User: The target is a PqqD family protein from Actinomycetes.

Target sequence: MSEEPTIRLRPGAVSWREAEGEVIALDLGTSDYLGVNATGAALWTRIAEGSTEAELVGVLQAQFDVSADRAAADVAAFVGDLRTRGLLET

Starting minibinder sequence: SSEEAAELREKVKEKLEKLKGHPKFKKLYEKLSALLEAAEKEEEEEEEEEEEYEEDFEEFFKFKFFSPKKYAVFLDILEELEKIIEKDNQ

This is the structural model for those sequences.
Amino acid sequence: MSEEPTIRLRPGAVSWREAEGEVIALDLGTSDYLGVNATGAALWTRIAEGSTEAELVGVLQAQFDVSADRAAADVAAFVGDLRTRGLLET
Amino acid sequence: SSEEAAELREKVKEKLEKLKGHPKFKKLYEKLSALLEAAEKEEEEEEEEEEEYEEDFEEFFKFKFFSPKKYAVFLDILEELEKIIEKDNQ
Repeated sequence: MSEEPTIRLRPGAVSWREAEGEVIALDLGTSDYLGVNATGAALWTRIAEGSTEAELVGVLQAQFDVSADRAAADVAAFVGDLRTRGLLET
Repeated sequence: SSEEAAELREKVKEKLEKLKGHPKFKKLYEKLSALLEAAEKEEEEEEEEEEEYEEDFEEFFKFKFFSPKKYAVFLDILEELEKIIEKDNQ
């Protein structure tokens, strides 16, 4: 595989805003509410702009005191959750 | 303050009522109404609820929806949904 895919929120899938370092999102397709804590919000805002998993790991390590192994696991879990919910571009 | 939160919650309720009766957003209306009712009751019992949330650092998708700033964000999201509904009716 020659490149990492860009991970981006699917247009029209969610209406979201940031507040107090967290994100409040409404999944417009399923009527689910998503409250995203400070760690996830750092990832969410970058995914809204388009990012790779490697860049997301860097985001966590730049903003939080977390090991590379832990950041990679958290990014994988967070991105996996968004993908399962159908919130990411395919 | 509790007065600021109550005022913003009332504005959120007003916007939410405009979704009432729209078939596309019936589930969203019902879930948001329940969330606001729960939030109102929790604010009346405010002495203990804030301490119970932090149970697991891996819970990216949990938050409390009770601060004035978060109500203001929710209002902005509902205004966006309102515009979508009006365009669908045109």

The structures and binding outcomes here are all predictions, with no measured affinities behind them.

What does D76E do to the starting binder?

Advisor: Predicted affinity stays about the same. In the binder's third helix, D76 only grazes the target's R17, while the longer glutamate reaches it to form a salt bridge. Exposed ion pairs compete with water, which may explain why this one adds so little. The starting design remains the current lead.

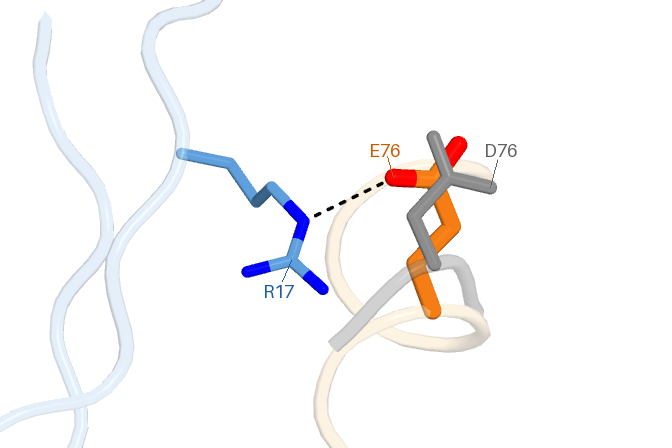
D76E beside the target's R17, with the old side chain in gray, the new one in orange and target residues in blue. Each close-up shows one of several predicted models, with close polar atoms joined by dashes; the discussion ignores those that don't recur across predictions.

User: What about K11E, in the first helix?

Advisor: This mutant is also predicted to bind about as well as the current lead. Neither lysine nor glutamate makes a lasting contact with the target here. Elsewhere, binder F57 comes against target A77, to no evident benefit. The mutation is not kept.

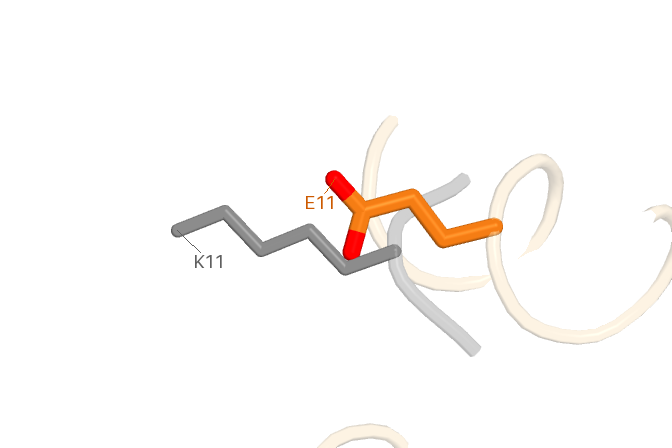
K11E, with no target residue near enough to draw.

User: How does F63I fare?

Advisor: It is expected to enhance affinity. Position 63 lies in the loop between the binder's second and third helices, where phenylalanine rests against the target's strand residues I24 and G35. Isoleucine keeps both and adds target E22. Farther away, binder F25 and L28 meet target S31 and Y33, respectively, although binder F65 leaves target I24. A compact, branched side chain may fit this strand surface better than a ring. This mutant becomes the current lead.

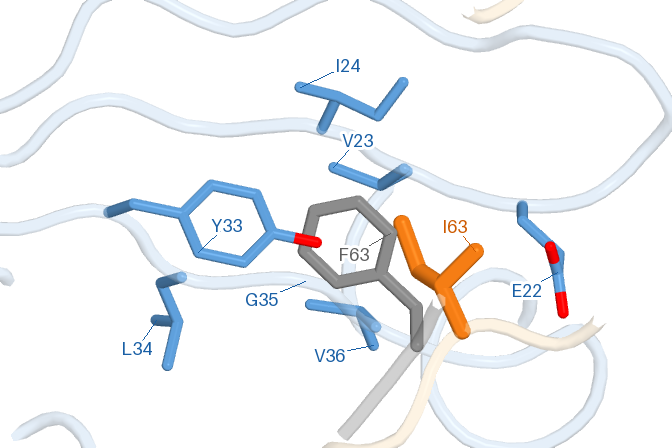
F63I among target residues E22, I24, Y33, G35 and V36.

User: And F74L on top of that?

Advisor: Predicted affinity rises. In the third helix, F74 touches target I24 and Y33, whereas leucine touches only Y33 in this model. Binder F61 and K64 also lose contacts, but binder K62 regains a backbone hydrogen bond with target G35, seen in the starting design. The smaller side chain may let the loop settle against the target's strand. The current lead now carries F63I and F74L.

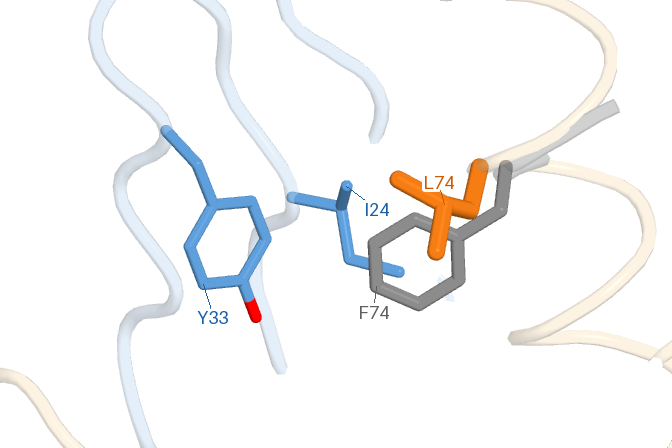
F74L next to target I24 and Y33.

User: What happens with I63F, which puts the phenylalanine back?

Advisor: The reversal is predicted to weaken binding sharply. In the current lead, I63 contacts target E22, I24, G35 and V36. Phenylalanine loses V36, and binder F25 and Y53 lose their target contacts too. Both directions of the swap favor isoleucine, which suggests that shape matters more here than bulk. I63 stays.

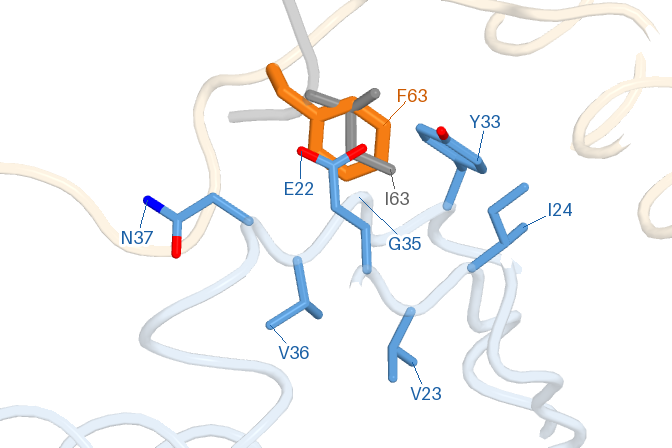
I63F with target E22, I24, G35 and V36 among its neighbors.

User: Does K69H make a difference?

Advisor: Predicted affinity is essentially unchanged. K69, near the start of the third helix, leans on target E20, and histidine touches both E20 and A19. The lysine has no salt bridge to lose, which may be why the position tolerates the swap. The current lead stands.

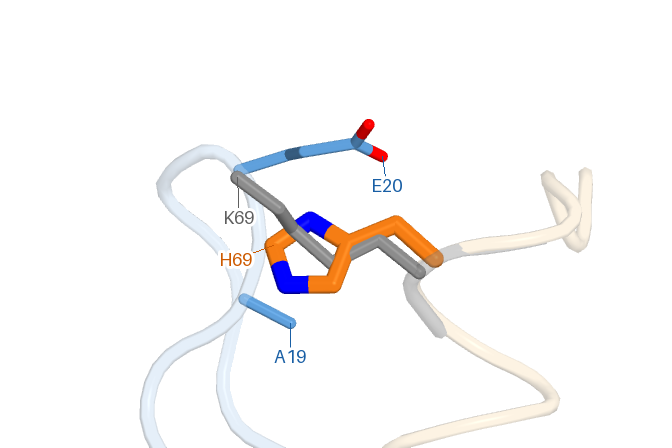
K69H beside target A19 and E20.

User: What about L28A together with K31R?

Advisor: The pair is expected to leave affinity about where it is. Both sit in the binder's second helix. Alanine gives up leucine's contacts with target L26 and Y33, but touches target S31 and shares a backbone hydrogen bond with it. Arginine preserves lysine's salt bridge to target D32 and hydrogen-bonds to the backbone of target Y33. Gains may offset losses, though the separate effects are unknown. Neither mutation is carried forward.

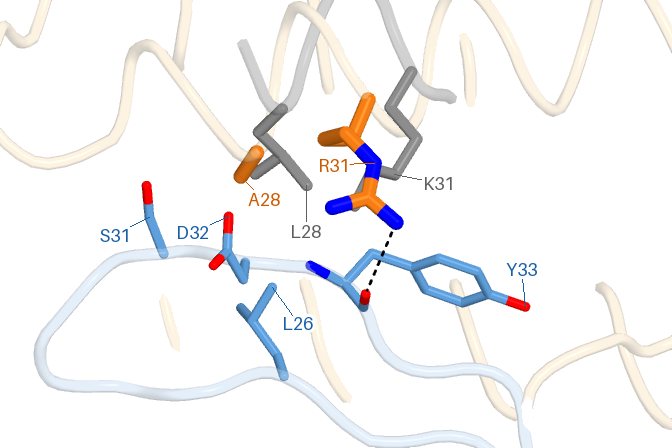
L28A and K31R near target L26, S31, D32 and Y33.

User: How do K70V and E80Q do as a pair?

Advisor: They are predicted to destabilize the complex severely. In the third helix, K70 forms salt bridges with target E20 and E22 while lying against I24; valine retains only I24. Binder E80 hydrogen-bonds to target S15 and pairs with R17, and glutamine holds neither. Losing charge pairs at both ends of the helix is a plausible cause, but the blame cannot be divided between the mutations. Both are dropped.

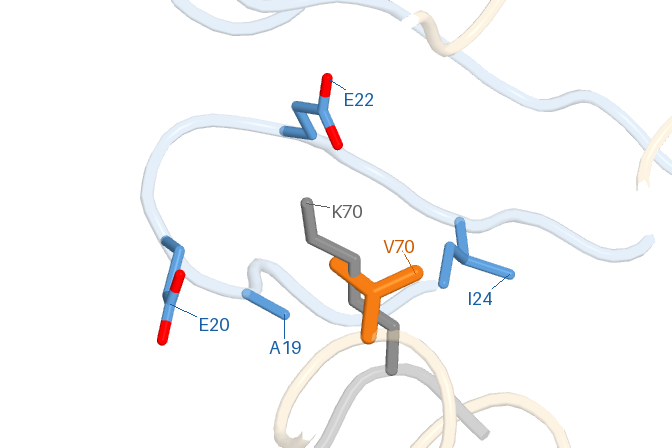
K70V facing target A19, E20, E22 and I24.

User: And L35V with F57D?

Advisor: This mutant is predicted to bind better. In the second helix, valine maintains leucine's contact with target Y33. In the loop, aspartate abandons the contacts F57 makes with target A77, F78 and D81. Meanwhile binder K27 and K31 engage target S31, K31 hydrogen-bonds to the backbone of target T30, and binder F25 and Y53 disengage. These exchanges do not clearly explain the gain, and neither mutation can be credited alone. Both join the current lead.

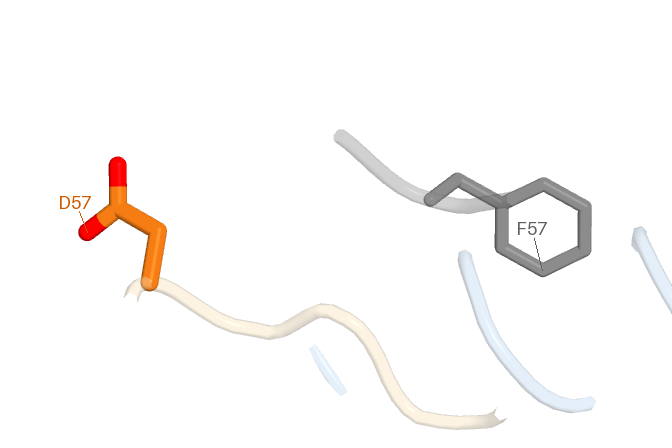
F57D, with the old binder overlaid on the new pose and no target residue near enough to draw.

User: What does F66M do?

Advisor: Predicted affinity falls. Loop residue F66 rests against target Y33, which methionine only brushes. Binder K27 and K31 also lose their contacts around target T30 and S31. An aromatic ring probably offers the tyrosine a broader surface than a flexible chain does, so F66 stays.

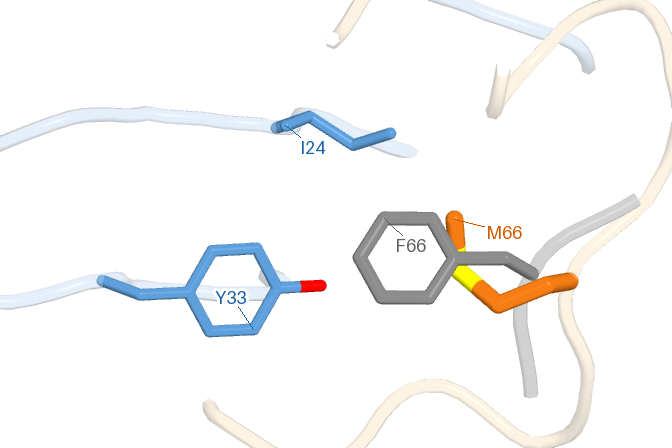
F66M near target I24 and Y33.

User: How about K64Y, in the same loop?

Advisor: It is expected to reduce affinity. K64 has no persistent partner on the target, and tyrosine merely skims target N37. The contacts offer no clear reason for the decline. The current lead keeps its lysine.

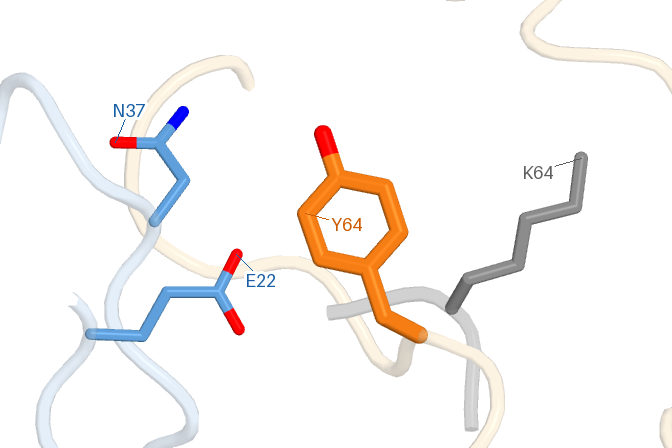
K64Y with target E22 and N37.

User: What is the outcome for K70W?

Advisor: This mutant is predicted to bind worse. Tryptophan lies against target I24 and Y33 but forfeits the salt bridges to E20 and E22. Despite some new contacts elsewhere, the loop loses its hydrogen bonds from binder K62 to target G35 and from binder S67 to target E20, and binder F66 leaves Y33. Together with the mutant containing K70V, this suggests that hydrophobic contact cannot replace a positive charge beside these glutamates. K70 is retained.

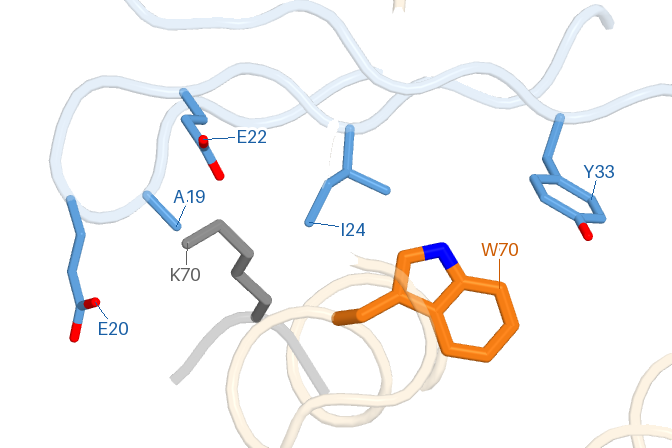
K70W among target A19, E20, E22, I24 and Y33.

User: And F60K?

Advisor: It is predicted to weaken binding. Loop residue F60 makes a backbone hydrogen bond with target N37 and nestles among the target's helical residues T39, G40, D74, A77 and F78. Lysine still bonds to N37 and gains a salt bridge with D74, but loses the ring's packing. The charge pair apparently cannot make up for that loss, and the mutation is discarded.

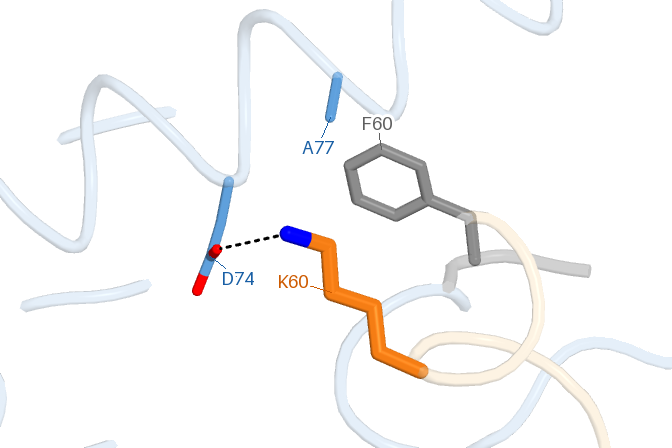
F60K near target D74 and A77, with the old binder overlaid on the new pose.

User: What if K64Y is combined with E52G?

Advisor: The combination is expected to reduce affinity. Neither loop position holds on to the target before or after mutation, although binder K70 loses its salt bridge to target E20. Since K64Y alone is also unfavorable, there is no telling whether the glycine does any harm. The current lead is unchanged.

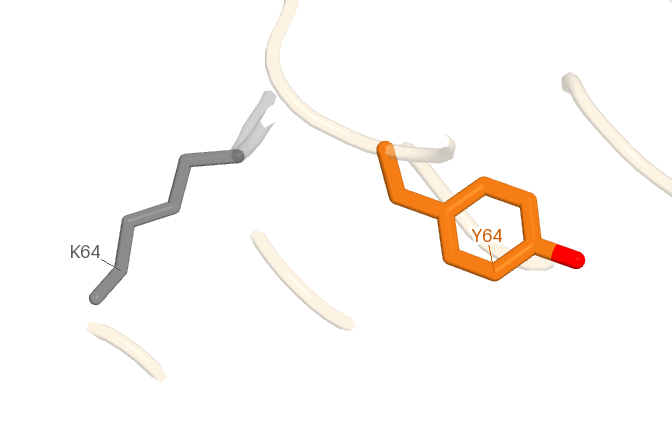
K64Y, with the old binder overlaid on the new pose and no target residue close enough to show.

User: How do E59D and F66L fare together?

Advisor: Predicted affinity falls steeply. At loop position 59, aspartate preserves the backbone hydrogen bond to target N37. Leucine at 66 only grazes target I24 and Y33, in place of phenylalanine's firmer contact with Y33, and binder L74 loses target L26. This echoes F66M and fits a preference for the ring, though E59D may contribute to the size of the drop. Neither is kept.

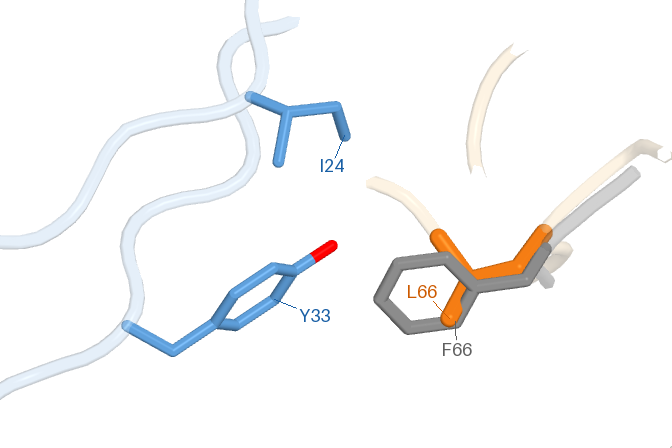
F66L beside target I24 and Y33.

User: What about K31T with F60Y?

Advisor: These mutations are predicted to destabilize the complex. Threonine touches target Y33 but loses lysine's salt bridge to D32 and its contacts with T30 and S31. Tyrosine retains most of F60's contacts, losing target A77 and adding a hydrogen bond to D74. Binder F66 and L74 also lose contacts. The missing charge at 31, which K31R preserves, is a reasonable suspect, but the tyrosine could also be responsible. The current lead stands.

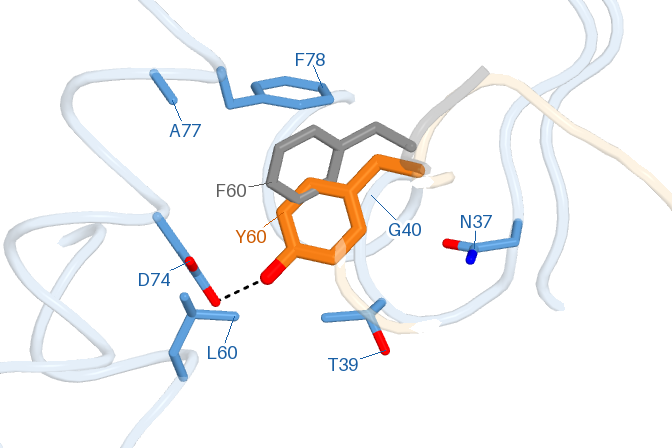
F60Y among target N37, T39, G40, D74, A77 and F78.

User: What does F61M do?

Advisor: The mutant is predicted to bind worse. From the loop, F61 spans the target's strand residue V36 and helical residues F78, D81 and L82. Methionine reaches only F78, and binder K27 and K31 lose contacts around target S31. The slimmer chain seems unable to fill this largely hydrophobic site, so F61 stays.

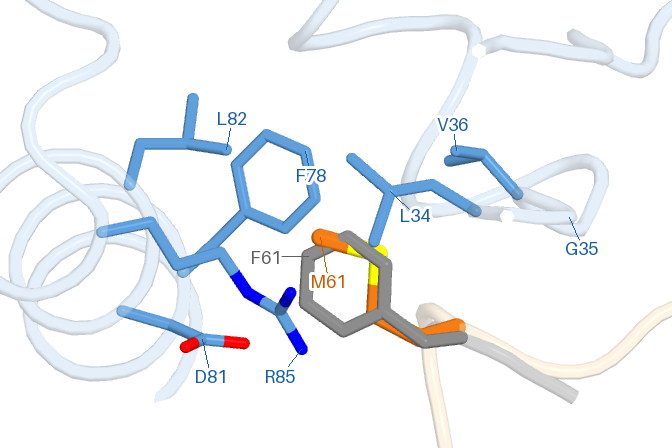
F61M with target V36, F78, D81 and L82 among the surrounding residues.

User: And L74M?

Advisor: Predicted affinity falls. In the current lead, this third-helix leucine sits against target I24 and L26; methionine contacts Y33 instead. Binder F60 loses target G40 and binder F66 loses Y33, while binder D76 gains a salt bridge to target R17. Leucine outperforms both phenylalanine and methionine, which suggests that a compact, branched shape suits this spot. It remains in place.

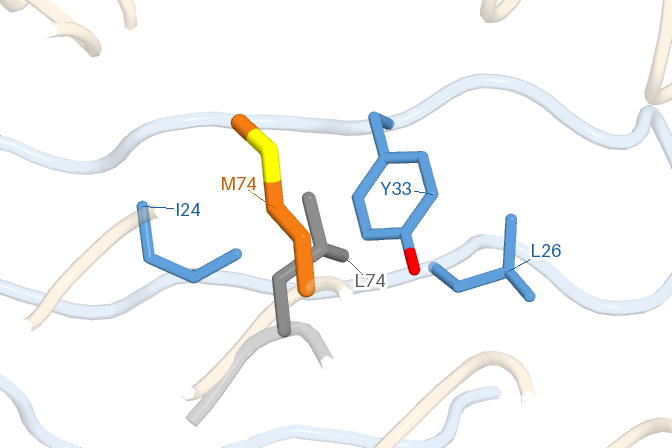
L74M near target I24, L26 and Y33.

User: How does F61L compare with the current lead?

Advisor: It is expected to reduce affinity. Leucine keeps target V36 and picks up R85, but loses F78, D81 and L82, and neighboring binder F60 loses target A77. As with methionine, an aliphatic chain covers only part of the site, so the ring's breadth is probably what matters. The mutation is not adopted.

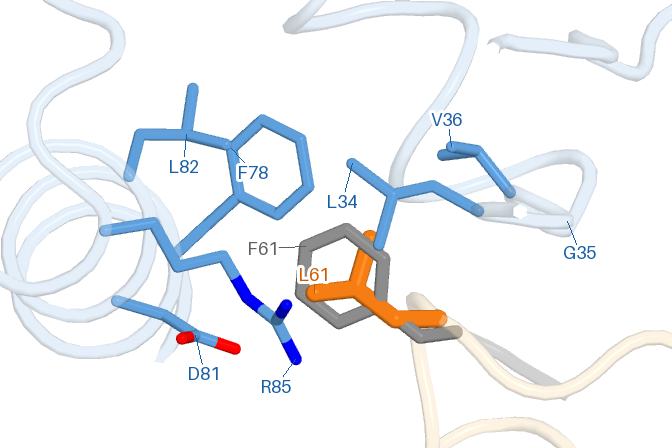
F61L near target V36, F78, D81, L82 and R85.

User: Which design is best overall?

Advisor: It is the mutant carrying L35V, F57D, F63I and F74L. It is predicted to bind far better than the starting design, and its interface is modelled with confidence.

Final sequence: SSEEAAELREKVKEKLEKLKGHPKFKKLYEKLSAVLEAAEKEEEEEEEEEEEYEEDDEEFFKIKFFSPKKYAVLLDILEELEKIIEKDNQ

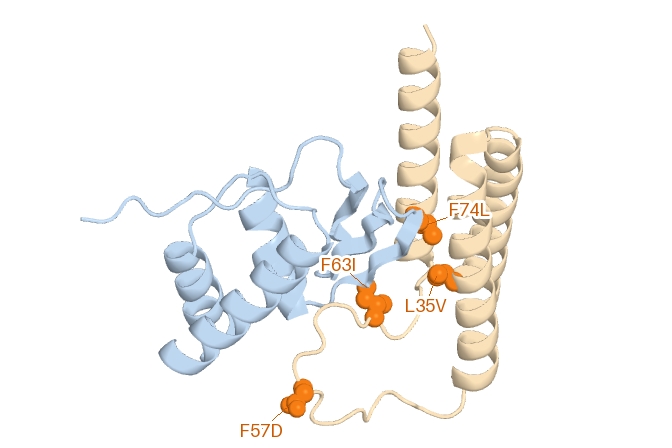
The final complex, with the target in pale blue, the binder in pale orange and side chains that differ from the start as orange spheres.

User: What does this target want from a binder?

Advisor: The predictions favor a loop whose backbone, from binder positions 59 to 62, hydrogen-bonds to target N37 and G35. They favor phenylalanines at 60, against target T39, A77 and F78; at 61, against target V36, F78 and L82; and at 66, against target Y33. On the target's strands around I24, L26 and V36, they prefer compact, branched side chains: isoleucine at binder 63 and leucine at 74. Binder L32 and V35 add hydrophobic contact with target Y33, and V73 and I77 with target I24.

Around this core, the predictions favor complementary charges, most clearly lysine at binder 70 for target E20 and E22. A positive residue at 31 for target D32 and glutamate at 80 for target R17 also look useful, though that evidence comes only from double mutants.

They argue against phenylalanine at 63 or 74, methionine at 74, tyrosine at 64, a hydrophobic residue at 70, and non-aromatic replacements at 60, 61 or 66. An added salt bridge, as at 76, brings no clear predicted gain, and one obtained at the cost of a well-seated ring, as at 60, is expected to reduce affinity.